Client: How does a binder grip a site made mostly of greasy side chains, with charged residues along its rim? My target is a bacterial sterol carrier protein.

Target: MDCRTLFTEMATRFDGTAAGDWQAVFLFLIDGSNGGEFVLRIGGGVCEVTEGRTDDATTTITTSDETWLGIVDGSVNPMTAFMTGKVKVAGNMGDVMKLQDPSLFRRD

Starting binder, 79 residues: SNEGELSQEETEEKVDEALEEAEEKLKKSKNKEEKEKIYEELGERIQEYLDQYKDKDGLFIMAIRILLKMYVLKKKFDN

Folding the sequences together gives this model.
């Protein structure tokens, strides 16, 4: 699964009812030829994914395509990647805490 | 096999238990080396749960949420 498809699937599974009136902007910077720059924009009970950079992100996640796709397919331990600096997170702790809420994304 | 599959709810429950136990150990830890070992053990437990997660198409969402939980936990105890 490529990065664009991953973020599109994430947005498809978004549960706007669980999100309520929460608004947030997450920027994912995934370096490498299989990566990209992705914005998850949450507001009005929806999650929209666009490609490109933005200046209004409250949280930025930075990593390599190899690390990101490895976390996604289970071949890279996400804790090890984070602890060794292969994934960097910078941002609003409130938004980070809300995005980790299991109720925000439904399984189809 | 039936035994190696976890639902979203089961996985969240196991992850939350592991995080709670790790947090208690981190409160008692005295130095960076003890904290690093606690994080390593936590990561191994979580990997076992991810390996058993039955919704393979949704695994990336679960992994992302776990990554963010790790960020929050590390920020609490990072010296």
């Amino acid at each position: 699964m490529d990065c664009r498809t991953l973020f599109t699937e994430m947005a498809t599974r978004f549960d706007g009812t669980a999100a309520g009136d929460w608004q947030a902007v997450f920027l994912f910077l995934i370096d490498g030829s299989n990566g990209g720059e992705f914005v998850l924009r949450i507001g009005g009970g929806v999650c929209e994914v666009t490609e490109g950079r933005t200046d209004d992100a409250t949280t930025t996640i930075t990593t390599s395509d190899e690390t990101w796709l490895g976390i996604v397919d289970g071949s890279v331990n996400p804790m090890t990647a984070f602890m060794t600096g292969k994934v960097k997170v910078a941002g609003n702790m409130g938004d980070v805490m809300k995005l980790q809420d299991p109720s925000l994304f439904r399984r189809d | 096999s039936n035994e190696g599959e976890l639902s979203q709810e089961e996985t969240e429950e196991k992850v939350d238990e592991a995080l709670e136990e790790a947090e208690e150990k981190l409160k008692k830890s005295k130095n960076k080396e003890e904290k690093e070992k606690i994080y390593e053990e936590l990561g191994e437990r979580i990997q076992e749960y991810l390996d058993q997660y039955k919704d393979k198409d949704g695994l990336f969402i679960m992994a992302i949420r776990i990554l963010l939980k790790m960020y929050v936990l590390k920020k609490k105890f990072d010296n």

Consultant: By fitting nonpolar groups into the middle and keeping polar ones near the edge. Here the binder's third helix makes most of the contacts. All structures and binding changes we discuss are computed, not measured.

Client: Binder Y71 sits against target F82, V89, M93 and V96, while binder E44 grazes target N77. Would E44->Q with Y71->N be expected to raise or lower binding?

Consultant: Lower it, most likely. No reliable pose emerges. Asparagine plausibly offers that greasy patch too little, though the two mutations can't be separated.

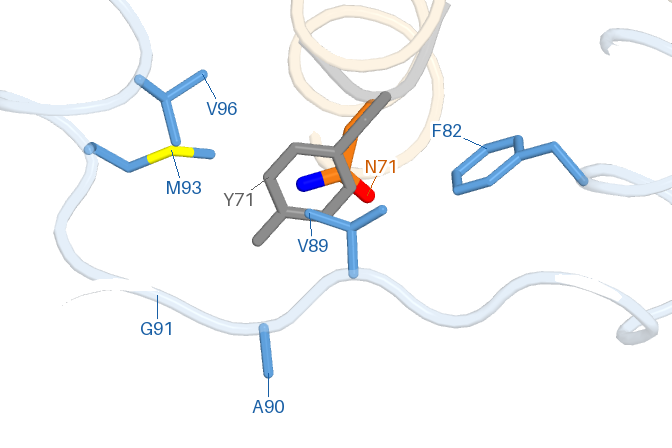
Y71->N near target F82, V89, M93 and V96, with the old side chain gray, the new one orange and target residues blue. Throughout, dashed lines are the polar contacts of just the one model drawn; a bond that most other predictions lack is treated as absent in the text.

Client: Binder F60 touches target L6, E9, M10 and V72. Is the F60->L candidate predicted to bind more strongly?

Consultant: No, it appears comparable. Leucine trades E9 and V72 for F7 and W68, suggesting that a ring is dispensable here. We keep the starting design.

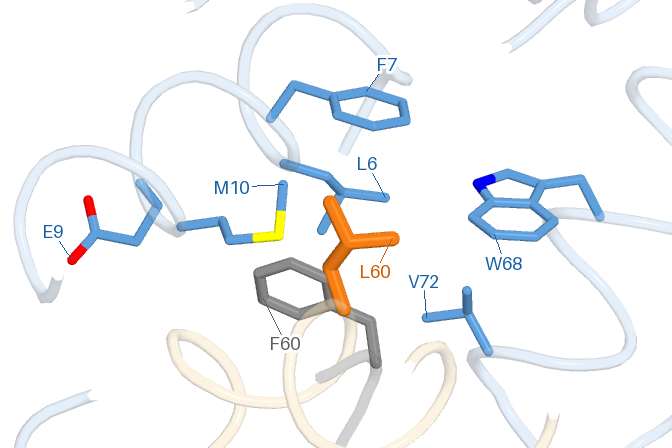
F60->L near target L6, F7, M10 and W68.

Client: Binder I64 rests on target M10 and W68. Does I64->Y favour binding or disfavour it?

Consultant: Disfavours it, in the prediction. Tyrosine keeps W68 and reaches target I71 but loses M10. The spot may suit something compact and wholly nonpolar.

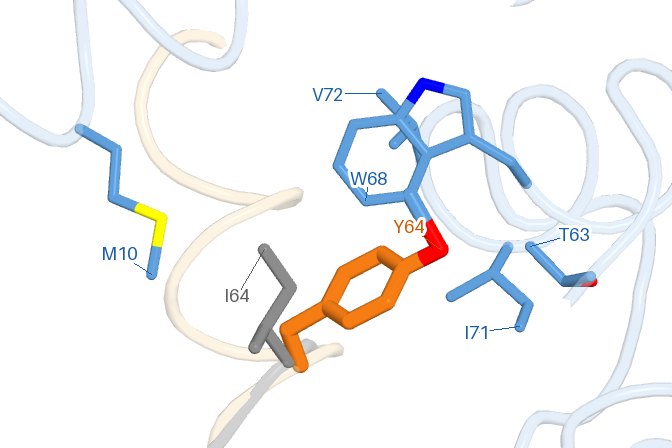
I64->Y near target M10, W68 and I71.

Client: Binder I61 meets target M10, R13 and F105. Does I61->W, with Y71->R at the F82 patch, improve complementarity?

Consultant: No, predicted binding worsens sharply, with no dependable pose. Added bulk at 61 or a charge among nonpolar residues at 71 could be responsible.

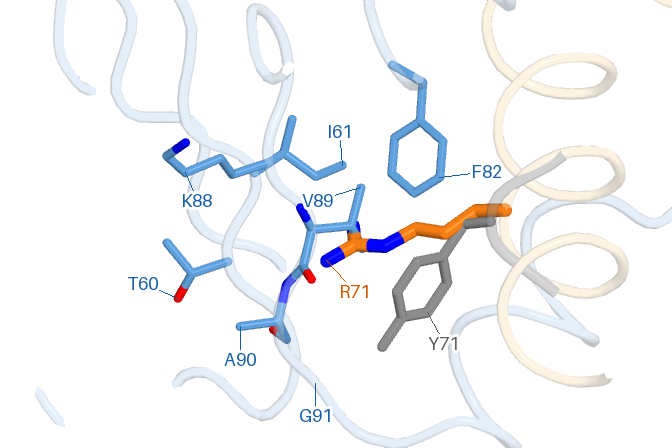
Y71->R overlaid on the earlier design's pose, near target F82, V89 and G91.

Client: Does I64->R, replacing the isoleucine against target M10 and W68, undermine what the current lead does well?

Consultant: Yes, predicted binding falls, and the pose becomes uncertain. Burying a long, charged side chain here is probably costly.

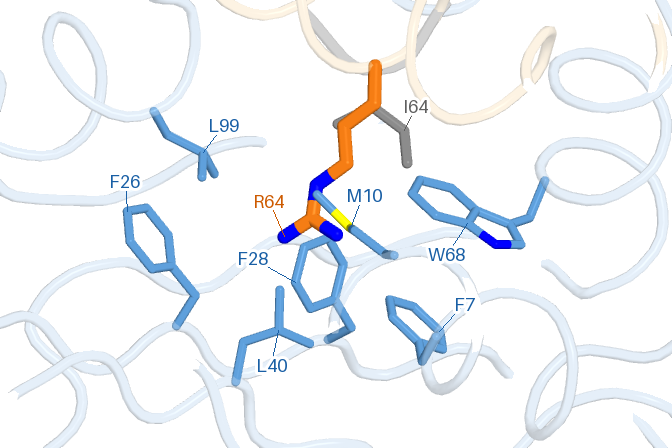
I64->R overlaid on the earlier design's pose, near target F7, M10, F28 and W68.

Client: Take binder E44 beside target N77 and Y71 on the F82 patch again. Would E44->Q with Y71->L be expected to raise or lower binding?

Consultant: The prediction is a large drop, and no trustworthy pose appears. If position 71 is responsible, greasiness alone is not enough there.

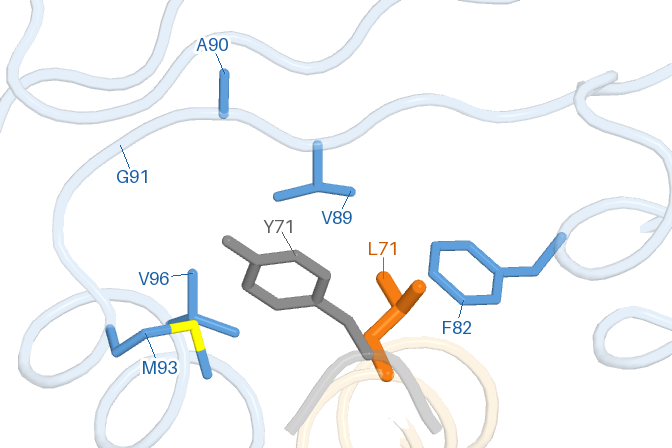
Y71->L near target F82, V89, M93 and V96.

Client: Binder R65 lies against target Q100 and P102, and binder M70 against target M79. Is R65->S with M70->W predicted to bind more strongly?

Consultant: No, it appears far weaker and has no convincing pose. Serine may give up useful reach, or tryptophan may crowd the interface.

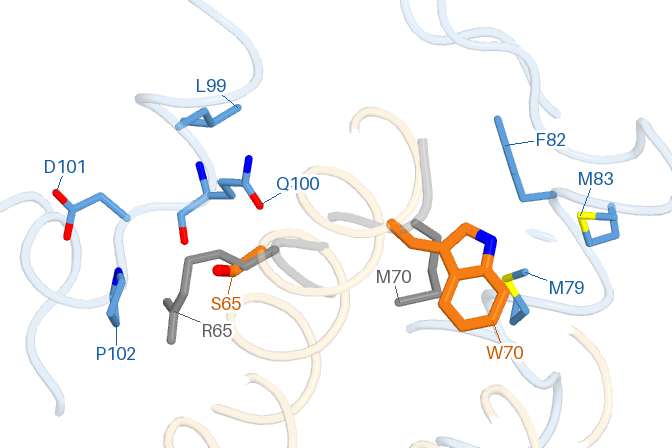
R65->S and M70->W overlaid on the earlier design's pose, near target M79, F82, Q100 and P102.

Client: Does I61->V, at target M10, R13 and F105, together with Y71->W on the F82 patch, favour binding?

Consultant: It seems to make little predicted difference, so the lead stays. Valine loses R13, while tryptophan retains tyrosine's partners and hydrogen-bonds to the target's V89 backbone. A broad aromatic ring may be what that patch needs.

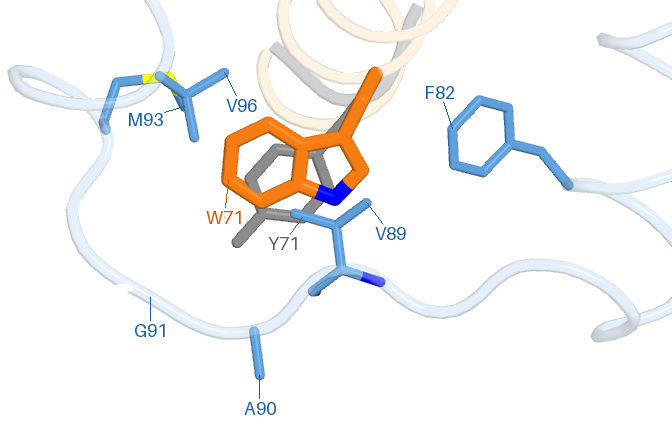
Y71->W near target F82, V89, M93 and V96.

Client: Binder M70 contacts target M79. Does M70->A improve complementarity?

Consultant: Yes, predicted binding improves, and this becomes the current lead. Alanine touches both M79 and F82. Binder I66 now meets target P78, and binder K69 hydrogen-bonds to target Q100. Trimming the side chain probably lets the helix settle closer.

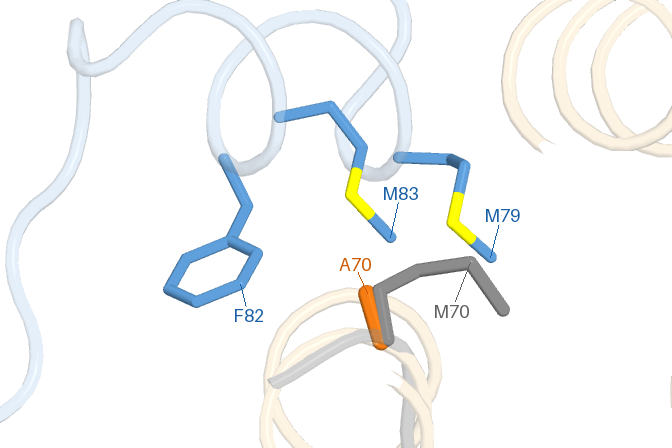
M70->A near target M79, F82 and M83.

Client: Binder F60 now touches target L6, M10 and V72, and R65 still meets Q100 and P102. Does F60->I with R65->K undermine the current lead?

Consultant: Yes, severely, by prediction. Lysine hydrogen-bonds to the P102 backbone but leaves Q100, and isoleucine keeps only V72. Branching next to the backbone may fit poorly at 60, though either mutation could matter.

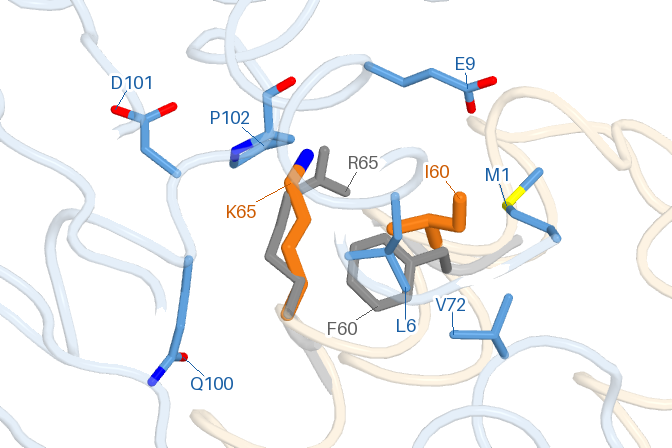
F60->I and R65->K near target L6, V72, Q100 and P102.

Client: Binder G43 makes a backbone hydrogen bond to target N77, and Y71 covers the F82 patch. Would G43->Y with Y71->I be predicted to raise or lower binding?

Consultant: Lower it, most likely. The new tyrosine keeps that bond and adds target M79 and M83, while isoleucine retains the patch contacts. A salt bridge from binder D55 to target R13 disappears, but the contacts don't clearly explain the decline.

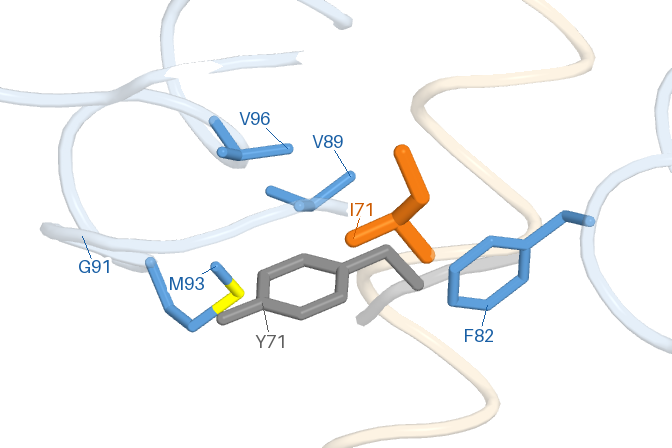
Y71->I near target F82, V89, M93 and V96.

Client: Binder L42 touches target M79, and binder A70 touches M79 and F82. Is L42->M with A70->L predicted to bind more strongly?

Consultant: No, it appears weaker. Both keep their partners, but binder I66 loses target P78. Renewed bulk at 70 may be nudging the helix away.

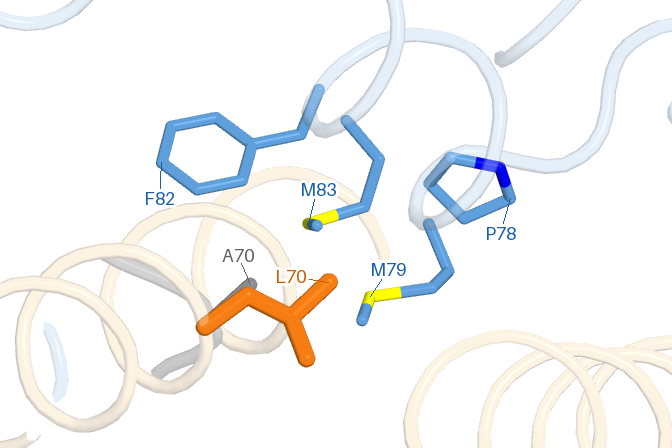
A70->L near target P78, M79 and F82.

Client: Binder E12 rests on target P102, and F60 on L6, M10 and V72. Does E12->D with F60->M favour binding or disfavour it?

Consultant: Favours it, as modelled, and both mutations join the current lead. Aspartate only brushes P102. Methionine keeps phenylalanine's partners and adds F7 and W68, while binder I64 reaches target F28. A flexible chain may fit this hollow better, although neither mutation is isolated.

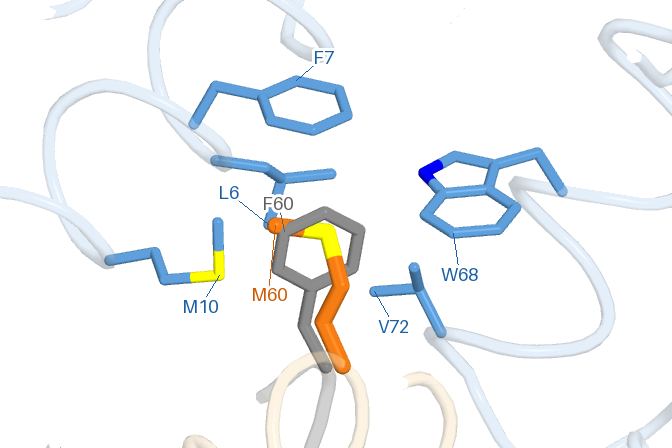
F60->M near target L6, F7, M10, W68 and V72.

Client: Does A70->I, against target M79 and F82, improve complementarity?

Consultant: No, predicted binding worsens. Isoleucine gains target P78, but binder A63 and I66 both lose it. A larger residue here seems to displace its neighbours' packing.

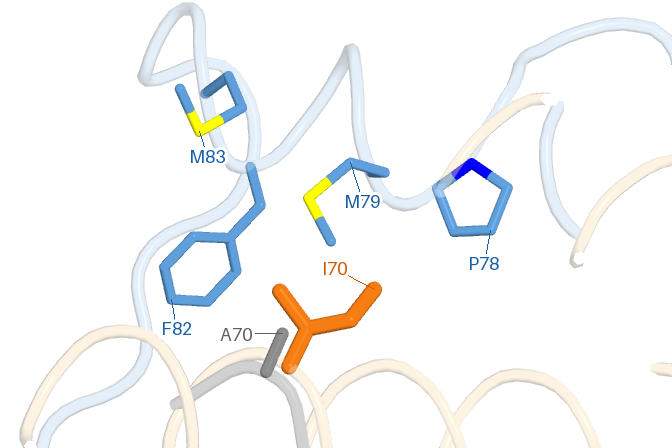
A70->I near target P78, M79 and F82.

Client: Binder L50 touches target P78, while binder G58 has no consistent partner. Does L50->K with G58->L undermine the current lead?

Consultant: No, it is predicted to build on it, and we carry both forward. Lysine hydrogen-bonds to the target's G74 backbone, and leucine lies against target R13 and R107. Arginine's hydrocarbon stem offers a packing surface, so either new contact could help.

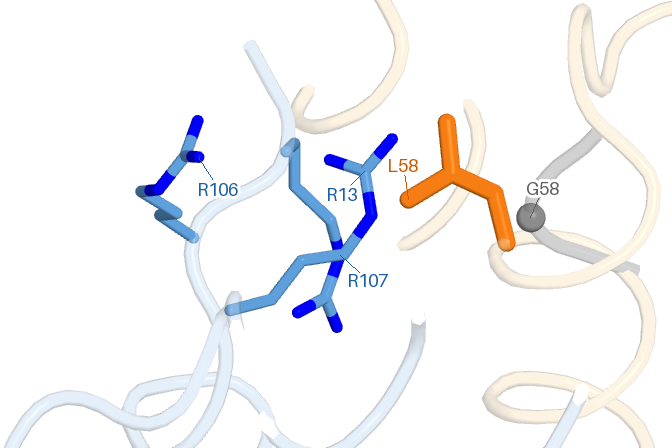
G58->L near target R13, R106 and R107.

Client: Binder I66 touches target P78 and M79. Y71 now also meets target A90 and hydrogen-bonds to the G91 backbone. Would I66->Y with Y71->V be expected to raise or lower binding?

Consultant: Lower it, most likely. Tyrosine at 66 finds no steady partner, and valine keeps only F82 and V89. Lost packing at both positions is a plausible cause.

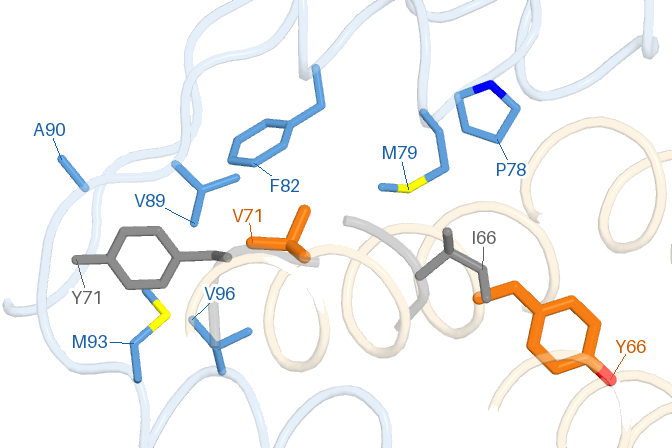
Y71->V and I66->Y near target P78, M79, F82 and V89.

Client: Binder L58 lies on target R13 and R107, and M60 among L6, F7, M10, W68 and V72. Is L58->S with M60->Q predicted to bind more strongly?

Consultant: No, it appears weaker. Serine hydrogen-bonds to R13, and glutamine to W68 and the L6 backbone, but they lose R107 and F7, respectively. The new bonds probably don't repay the cost of stripping water from polar groups and giving up nonpolar packing.

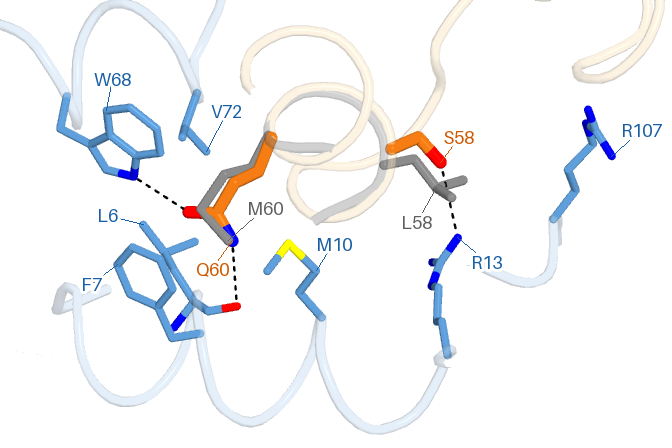
M60->Q and L58->S near target L6, M10, R13 and W68.

Client: Which design comes out best overall?

Consultant: The one carrying E12->D, L50->K, G58->L, F60->M and M70->A. It is predicted to bind far better than the start, with a confidently modelled interface.

Final binder: SNEGELSQEETDEKVDEALEEAEEKLKKSKNKEEKEKIYEELGERIQEYKDQYKDKDLLMIMAIRILLKAYVLKKKFDN

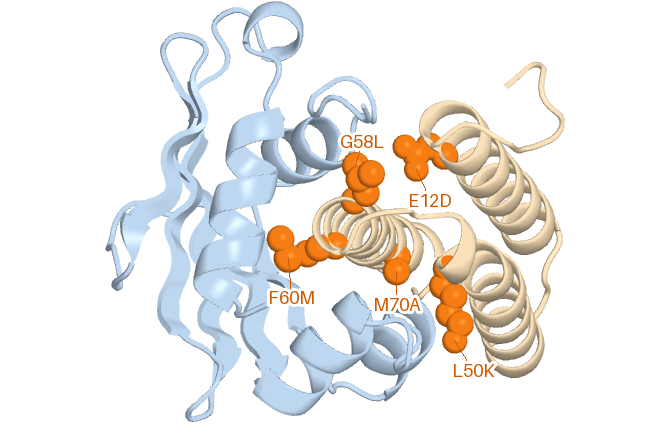
The final complex, with the target pale blue, the binder pale orange and side chains that differ from the start shown as orange spheres.

Client: So what does this target want from a binder?

Consultant: The predictions favour a largely nonpolar face on the third helix. That means flexible methionine at binder position 60, by target F7 and W68; compact isoleucine at 64, by M10 and F28; and small alanine at 70, by M79 and F82. At 71 they favour tyrosine or tryptophan across the F82 patch, though every mutation there has a companion. Binder I61, I66, L67 and L68 complete the face.

At the rim, the best model has binder L58 against the target's arginines, K50 bonded to the G74 backbone, R65 to the Q100 backbone, and salt bridges from D12 to R107 and D55 to R13. The predictions argue against tyrosine or arginine at 64 and bulk at 70 and, less cleanly, against isoleucine or glutamine at 60 and nonaromatic residues at 71.